The target is an ENTH domain-containing protein from Rhabditida.

Target sequence: MDREAFVKGQLEAVHKALTKYEVPLKPKHARRLIVGTHTERSSAVFWNAVNRIQLEKNPVMTWKFCHLLHKLIRDGHRRVPEESHRFISRIKQLGQFWKHLNTSGYGICNETYSKLLVDRLEFHRKVISFLIRDQTINLWLF

Starting minibinder sequence: SISFADVLVKVMKKFAKELPENLLMALLFVQYLYADKNDLEFDSEKFEKAFEEFSKKYDLSKASDEEFSEFAKDYEKYLKKIN

Predicted structure:
Amino acid sequence: MDREAFVKGQLEAVHKALTKYEVPLKPKHARRLIVGTHTERSSAVFWNAVNRIQLEKNPVMTWKFCHLLHKLIRDGHRRVPEESHRFISRIKQLGQFWKHLNTSGYGICNETYSKLLVDRLEFHRKVISFLIRDQTINLWLF
Amino acid sequence: SISFADVLVKVMKKFAKELPENLLMALLFVQYLYADKNDLEFDSEKFEKAFEEFSKKYDLSKASDEEFSEFAKDYEKYLKKIN
């Protein structure tokens, strides 16, 4: 597949996944993004697309982002958690943004889900740290 | 030298008190690293099933070194078969 066509298809899937409508995250768009991380062996296209979207403008979009990122961490390429580490501050900000607003309960949901994602990414870092610091594993693996 | 099975055992013992889904994630991540380094394939679904069966049979916080080793060696044998 041509790189430009691949990127275009991934951007389309991000925009179709992260909508403002109170309906579940659509599985076909999530699946296309999951497969895309394996194809490019990276989440770079995903994060580039998401970073251009103002998720804070709508609590449903924020919730869908959390759900989508959770699926990518679970089912995406192994580099997804590693590449997501630099966005931990952003993920925290999204969750905390709604905490201080008088919302219909999405504030608590988004805060809870964003904390889950941060905890998952931090656990991944603990695993990496163990692998690097164990002398025998480090020599074997790296 | 250390084997892939030995690495799995070390990770399982290090994180044995974690929630099973967290430990599974750690083990899959180790397999991804190993497979990427060695240009190998692995079957995450097969591993998940084997790990689920192991975790139902044993309390992971109390499993012996021999029980961890048996599980890891059985899976390593499967990996060698498909690669």
């Amino acid at each position: 597949m041509d790189r430009e066509a691949f990127v275009k298809g991934q951007l389309e899937a991000v925009h179709k996944a992260l909508t403002k409508y109170e309906v579940p995250l659509k599985p076909k768009h999530a699946r296309r993004l999951i497969v895309g991380t394996h194809t490019e062996r990276s989440s770079a296209v995903f994060w580039n697309a998401v970073n251009r979207i103002q998720l804070e403008k709508n609590p449903v979009m924020t919730w869908k982002f959390c759900h989508l990122l959770h699926k990518l961490i679970r089912d995406g390429h192994r580099r997804v958690p590693e590449e997501s580490h630099r966005f931990i501050s952003r993920i925290k900000q999204l969750g905390q943004f709604w905490k201080h607003l008088n919302t219909s309960g999405y504030g608590i949901c988004n805060e809870t889900y964003s904390k889950l994602l941060v905890d998952r990414l931090e656990f991944h870092r603990k695993v990496i740290s163990f692998l690097i610091r164990d002398q025998t594993i480090n020599l074997w693996l790296f | 030298s250390i084997s892939f099975a030995d690495v799995l055992v070390k990770v399982m013992k290090k994180f044995a008190k974690e929630l099973p889904e967290n430990l599974l994630m750690a083990l899959l991540f180790v397999q991804y690293l190993y497979a990427d380094k060695n240009d190998l394939e692995f079957d995450s679904e097969k591993f998940e099933k084997a790990f689920e069966e192991f975790s139902k049979k044993y309390d992971l916080s109390k499993a012996s070194d021999e029980e961890f080793s048996e599980f890891a060696k059985d899976y390593e044998k499967y990996l060698k078969k498909i690669n």

All structures and binding changes described here are computed predictions, not laboratory observations.

## Trial 1: Asn22Asp and Val30Asn

Asn22Asp and Val30Asn alter the binder's second helix, where Asn22 rests against target Phe123 and Val30 against target Leu131. Adding these swaps is predicted to make binding far weaker. No reliable bound arrangement emerges, plausibly because a charge and a polar amide are costly to bury against hydrophobic side chains. The starting design is kept.

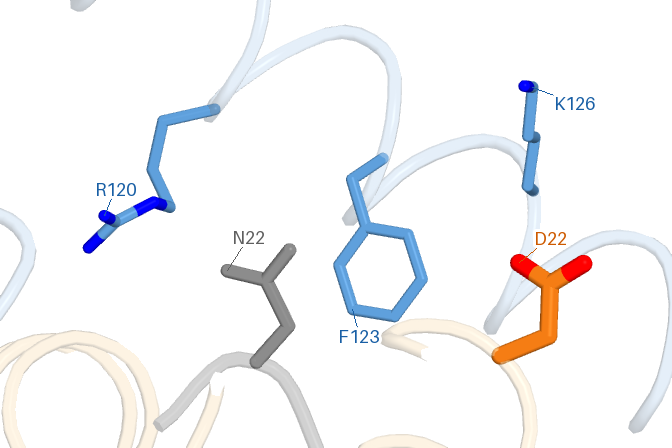
Asn22Asp, overlaid on the earlier pose near target Arg120, Phe123 and Lys126, with the old side chain gray, the new one orange and target residues blue. Each close-up shows one of several predicted models, with close polar atoms joined by dashes; the text goes by what most predictions agree on, which may be fewer bonds.

## Trial 2: Tyr34Phe and Asp36Tyr

Tyr34Phe removes the hydroxyl from a ring touching target Trp140, and Asp36Tyr replaces a salt-bridge partner of target Arg78. The variant is predicted to engage the target far less strongly than the best design so far, and is dropped. Its placement is uncertain. Losing the charge pair is a reasonable explanation, although the swaps are not tested separately.

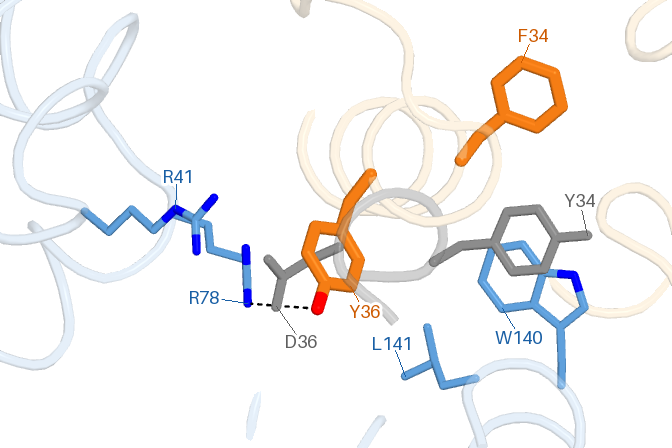
Asp36Tyr and Tyr34Phe with target Arg41, Arg78, Trp140 and Leu141.

## Trial 3: Val7Trp and Tyr34Met

Val7Trp enlarges a first-helix residue lying against target Ile137 and Trp140, while Tyr34Met replaces the ring beside that same tryptophan. Predicted binding deteriorates sharply, and neither swap is kept. There is no dependable pose to inspect, but a bulky indole may crowd the space that valine fills, and methionine may miss the broad contact of a ring.

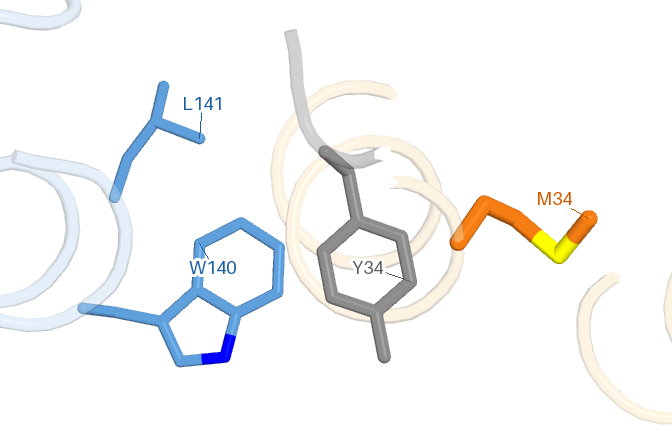
Tyr34Met, overlaid on the earlier pose beside target Trp140 and Leu141.

## Trial 4: Val7Tyr, Lys10Met and Phe15Met

Val7Tyr, Lys10Met and Phe15Met all fall in the first helix. Binder Val7 touches target Ile137 and Trp140, Lys10 pairs with target Asp134 and leans on Ile137, and Phe15 meets target Phe123, Val127 and Phe130. With these swaps, computed affinity falls steeply, and the variant is set aside. It has no well-defined position on the target, perhaps because a salt bridge and hydrophobic packing are disturbed together.

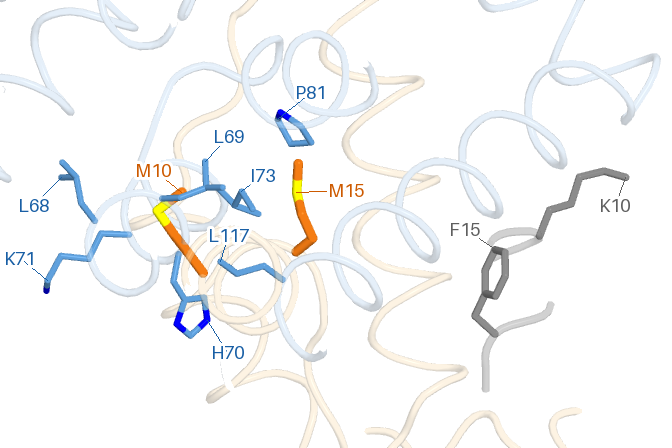
Phe15Met and Lys10Met, overlaid on the earlier pose, with target residues including His70, Ile73, Pro81 and Leu117.

## Trial 5: Val7Ile and Val30Leu

Val7Ile adds a carbon beside target Ile137 and Trp140, and Val30Leu adds one beside target Leu131. With both in place, the binder is predicted to underperform the best design so far, so the valines stay. The new side chains keep the same partners, but binder Phe29 loses touch with target Leu131. Even a little extra bulk appears enough to unsettle neighboring packing.

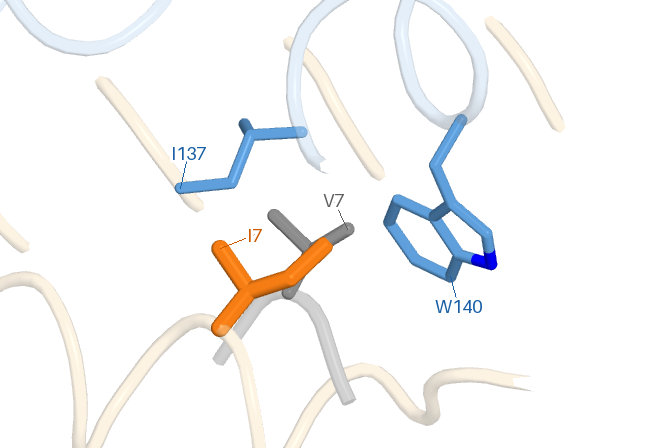
Val7Ile with target Ile137 and Trp140.

## Trial 6: Lys10Tyr and Val11Met

Lys10Tyr replaces the lysine that pairs with target Asp134 and touches Ile137. Val11Met lengthens its neighbor, which only grazes target Phe130 and Leu131. Adding these swaps is expected to make binding much weaker, and they are discarded. No convincing complex forms in the model. As in trial 4, the lost salt bridge is a possible cause, though its effect is not isolated.

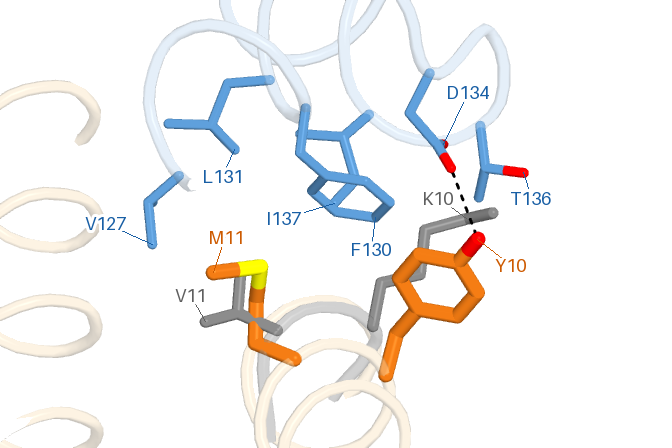
Lys10Tyr and Val11Met with target residues including Phe130, Leu131, Asp134 and Ile137.

## Trial 7: Phe29Leu, Leu33Ile and Lys37Ala

Phe29Leu, Leu33Ile and Lys37Ala run along one face of the second helix. Binder Phe29 contacts target Arg78, His124, Ile128 and Leu131, and Leu33 contacts target Arg78 and Leu141. Binder Lys37 touches target Leu141 and hydrogen-bonds to its backbone and that of Trp140. The variant is predicted to engage the target about as strongly as the best design so far, and is not adopted.

Leu29 now meets target His124, Val127 and Ile128, Ile33 meets target Trp140, and Ala37 has no lasting partner. Binder Ile2 and Lys10 lose contact with target Trp140 and Ile137, respectively. The new hydrophobic contacts may offset these losses.

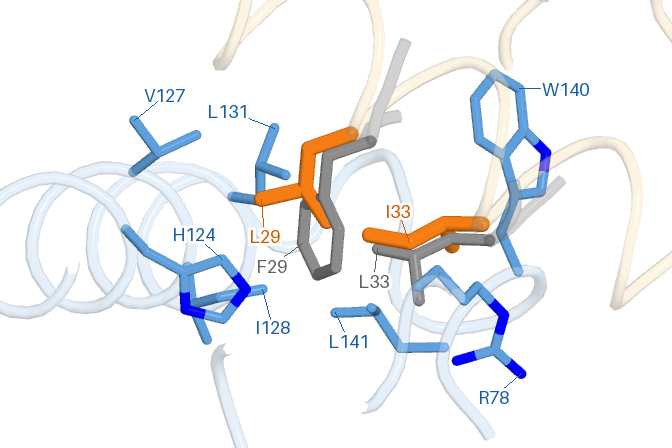
Phe29Leu and Leu33Ile with target residues including Arg78, His124, Val127, Ile128 and Trp140.

## Trial 8: Val11Met, Phe29Lys and Tyr32Asp

Val11Met, at the fringe of target Phe130 and Leu131, is combined with Phe29Lys and Tyr32Asp. Both outgoing rings touch target Arg78, and Phe29 also reaches target His124, Ile128 and Leu131. Modelled binding deteriorates, and the swaps are dropped. The binder adopts a different pose in which none of the new residues holds a steady contact. Burying lysine in a largely hydrophobic patch may disfavor the original arrangement.

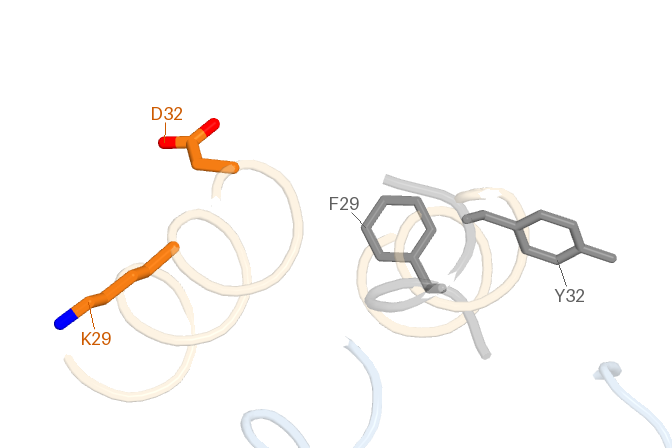
Phe29Lys and Tyr32Asp, with the old binder overlaid on the new pose and no target residue near enough to draw.

## Trial 9: Asn22Leu and Lys37Asn

Asn22Leu replaces the amide beside target Phe123, and Lys37Asn shortens the residue bonded to the target backbone at Trp140 and Leu141. With this pair, predicted affinity falls sharply, so the starting design stands. The binder cannot be placed with confidence, and the cause is unclear, since trial 7 gives up the same hydrogen bonds at no evident net cost.

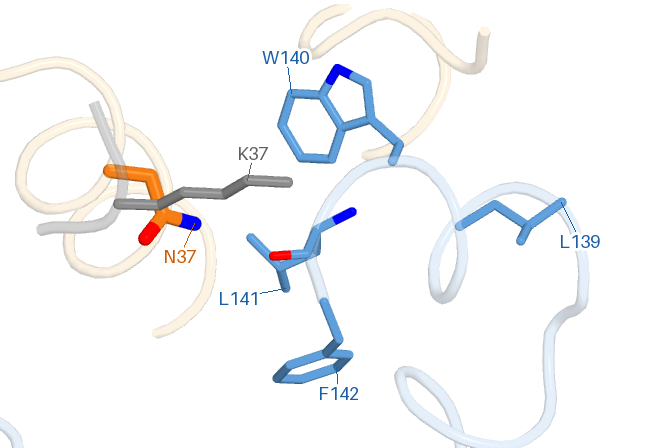
Lys37Asn, overlaid on the earlier pose near target Leu139, Trp140, Leu141 and Phe142.

## Trial 10: Asn22Leu and Tyr34Phe

Asn22Leu is now paired with Tyr34Phe, changing residues that touch target Phe123 and Trp140, respectively. With these in place, the binder is predicted to underperform the best design so far, and neither is retained. Both new residues keep the old partners, so the contacts do not explain the decline.

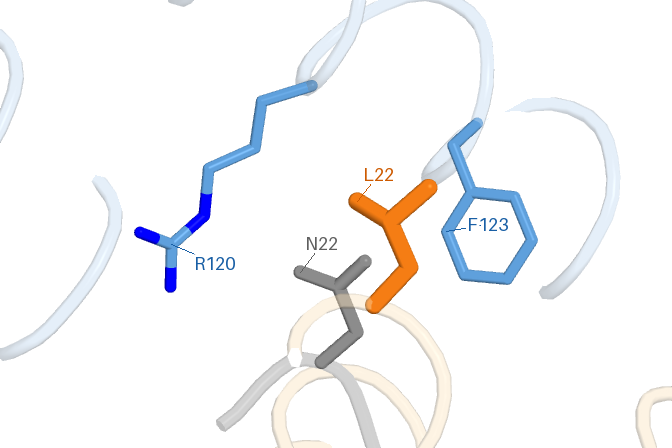
Asn22Leu with target Arg120 and Phe123.

## Trial 11: Tyr32Lys and Asp36Glu

Tyr32Lys and Asp36Glu change second-helix residues that lie against target Arg78, the aspartate also forming a salt bridge with it. Adding these swaps is predicted to make binding far tighter, and the variant becomes the best design so far.

Lys32 hydrogen-bonds to the target backbone at Arg74 and Gly76, while Glu36 keeps the salt bridge and adds a hydrogen bond to target His77. Both still touch Arg78. Lysine's flexible amine and glutamate's extra reach probably suit the polar groups in and around this target loop, though the credit belongs to the pair.

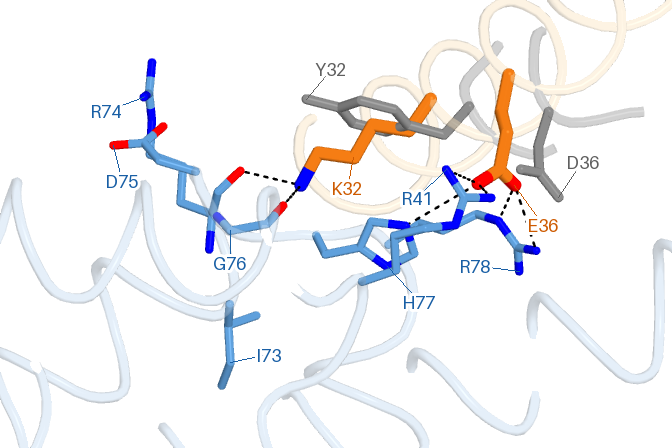
Tyr32Lys and Asp36Glu with target residues including Arg74, Gly76, His77 and Arg78.

## Trial 12: Lys14Gln and Met25Trp

Lys14Gln removes a charge beside target Phe130, and Met25Trp enlarges a second-helix residue that now touches target Arg120. The variant is expected to engage the target about as strongly as the best design so far, and is not carried forward. Gln14 retains its partner, and Trp25 spreads across target Ile73, Pro81, Arg120, Phe123 and His124, while binder Asn22 loses contact with Arg120. A wider footprint, it seems, need not bring a net gain.

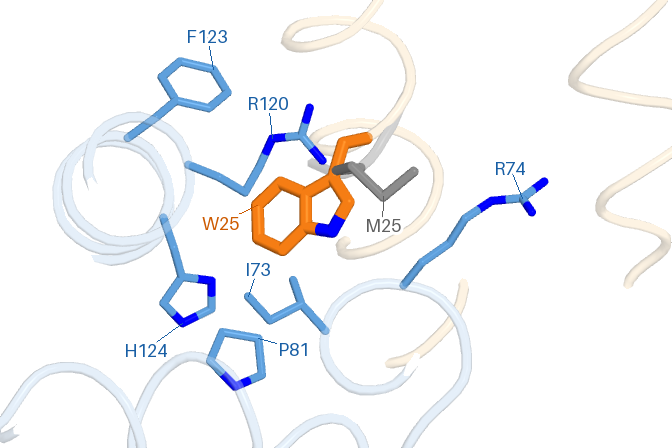
Met25Trp with target Ile73, Arg74, Pro81, Arg120, Phe123 and His124.

## Trial 13: Val11Arg, Leu33Ala and Tyr34Met

Val11Arg puts a charge near target Phe130 and Leu131, Leu33Ala trims a residue touching target Arg78 and Leu141, and Tyr34Met removes the ring against target Trp140. Computed binding deteriorates severely, and all three are rejected. No trustworthy pose results. Thinner packing near Trp140 and a charge beside hydrophobic residues could both contribute.

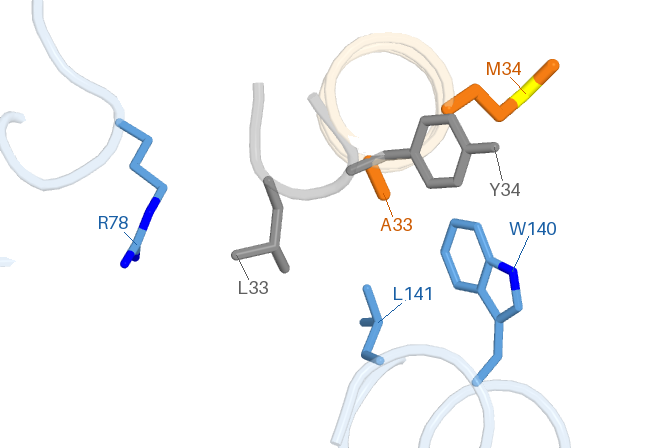
Leu33Ala and Tyr34Met, overlaid on the earlier pose near target Arg78, Trp140 and Leu141.

## Trial 14: Leu19Pro, Phe29Tyr and Leu33Ile

Leu19Pro alters a loop residue with no stable target partner. Phe29Tyr adds a hydroxyl to the ring among target Arg78, His124, Ile128 and Leu131, and Leu33Ile reshapes the residue against target Arg78 and Leu141. With these swaps, predicted affinity rises, and all three join the best design so far.

Tyr29 keeps the ring's partners, and Ile33 meets target Trp140 and Leu141. Binder Met25 gains target Ile73 and Pro81, and Val30 gains target Trp140. In exchange, binder Asn22 no longer packs against target Arg120, and Lys37 releases target Leu141. The helix may settle more snugly, and Pro19, still without a partner, may stiffen the preceding loop, but the contributions cannot be separated.

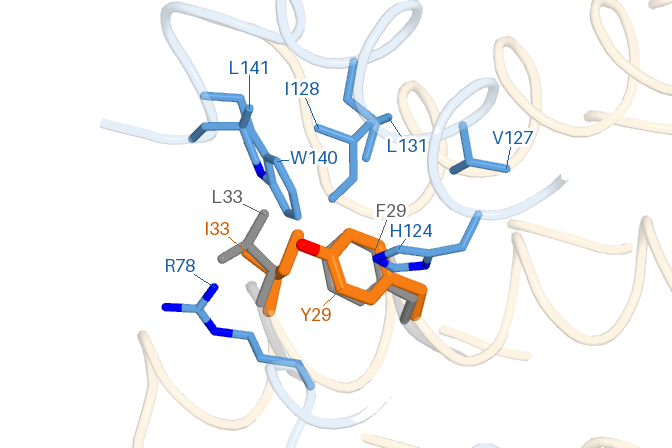
Phe29Tyr and Leu33Ile with target residues including Arg78, His124, Leu131, Trp140 and Leu141.

## Trial 15: Glu21Gly and Ser44Ala

Glu21Gly removes a side chain that just brushes target Arg120, and Ser44Ala removes a third-helix hydroxyl bonded to target Asp75. With both in place, the binder is predicted to roughly match the best design so far, which is kept. Gly21 remains marginal, and Ala44 only skims target Arg74 and Asp75. The lost hydrogen bond may be worth little because water can replace it.

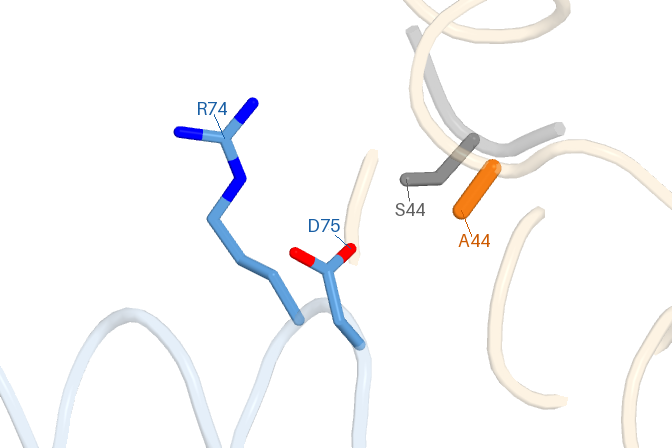
Ser44Ala with target Arg74 and Asp75.

## Trial 16: Glu18Leu and Asn22Val

Glu18Leu, in a binder loop, and Asn22Val replace polar residues touching target Phe123; Asn22 also hydrogen-bonds to target Arg120. Adding these swaps is predicted to make binding far weaker, and they are dropped.

Leu18 has no steady contact, and Val22 touches Phe123 without the hydrogen bond. Despite some packing gains elsewhere, binder Met25 loses target Pro81, Ala26 loses target Phe123, and Glu36 loses a salt bridge to target Arg41. The original polar pair may help position the second helix.

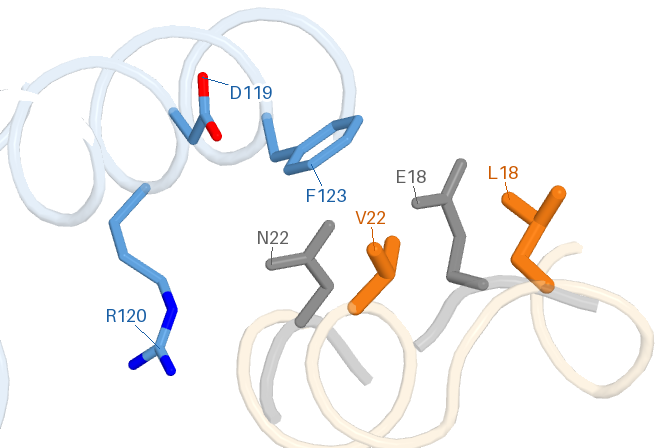
Asn22Val and Glu18Leu with target Asp119, Arg120 and Phe123.

## The resulting design

The best design overall comes from trial 14. It carries Leu19Pro, Phe29Tyr, Tyr32Lys, Leu33Ile and Asp36Glu, and is predicted to bind far better than the starting design, with a confidently modelled interface.

Final sequence: SISFADVLVKVMKKFAKEPPENLLMALLYVQKIYAEKNDLEFDSEKFEKAFEEFSKKYDLSKASDEEFSEFAKDYEKYLKKIN

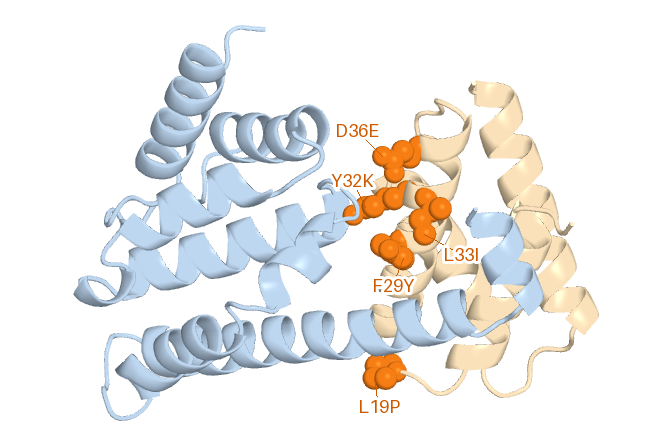
The final complex, with the target pale blue, the binder pale orange and side chains that differ from the start as orange spheres.

## What this target wants

The predictions favor a closely fitted hydrophobic center. Binder Phe15 and Ala26 cover target Phe123 and Val127, while Tyr29 lies against target His124, Ile128 and Leu131. Binder Ile2, Phe4, Val7, Val30, Ile33 and Tyr34 gather around target Trp140. The preferred choices are compact valines at 7 and 30, a ring or leucine at 29, a branched hydrophobic residue at 33 and tyrosine at 34.

Around that center, they favor polar side chains with suitable reach. The largest predicted gain comes from binder Lys32 and Glu36 together, which in the final design engage the target backbone at Ile73, Arg74 and Gly76, along with target Arg41, His77 and Arg78. Binder Lys10, opposite target Asp134, also appears worth keeping, as do binder Glu18 and Asn22. Binder positions 14, 21, 25 and 44 seem more forgiving.

Because every trial combines swaps, the cautions are inferences. The predictions disfavor extra bulk at binder positions 7 and 30, lysine at 29, asparagine at 30, long side chains at 11, alanine at 33, replacement of Asn22 and loss of the charges at 10 and 36.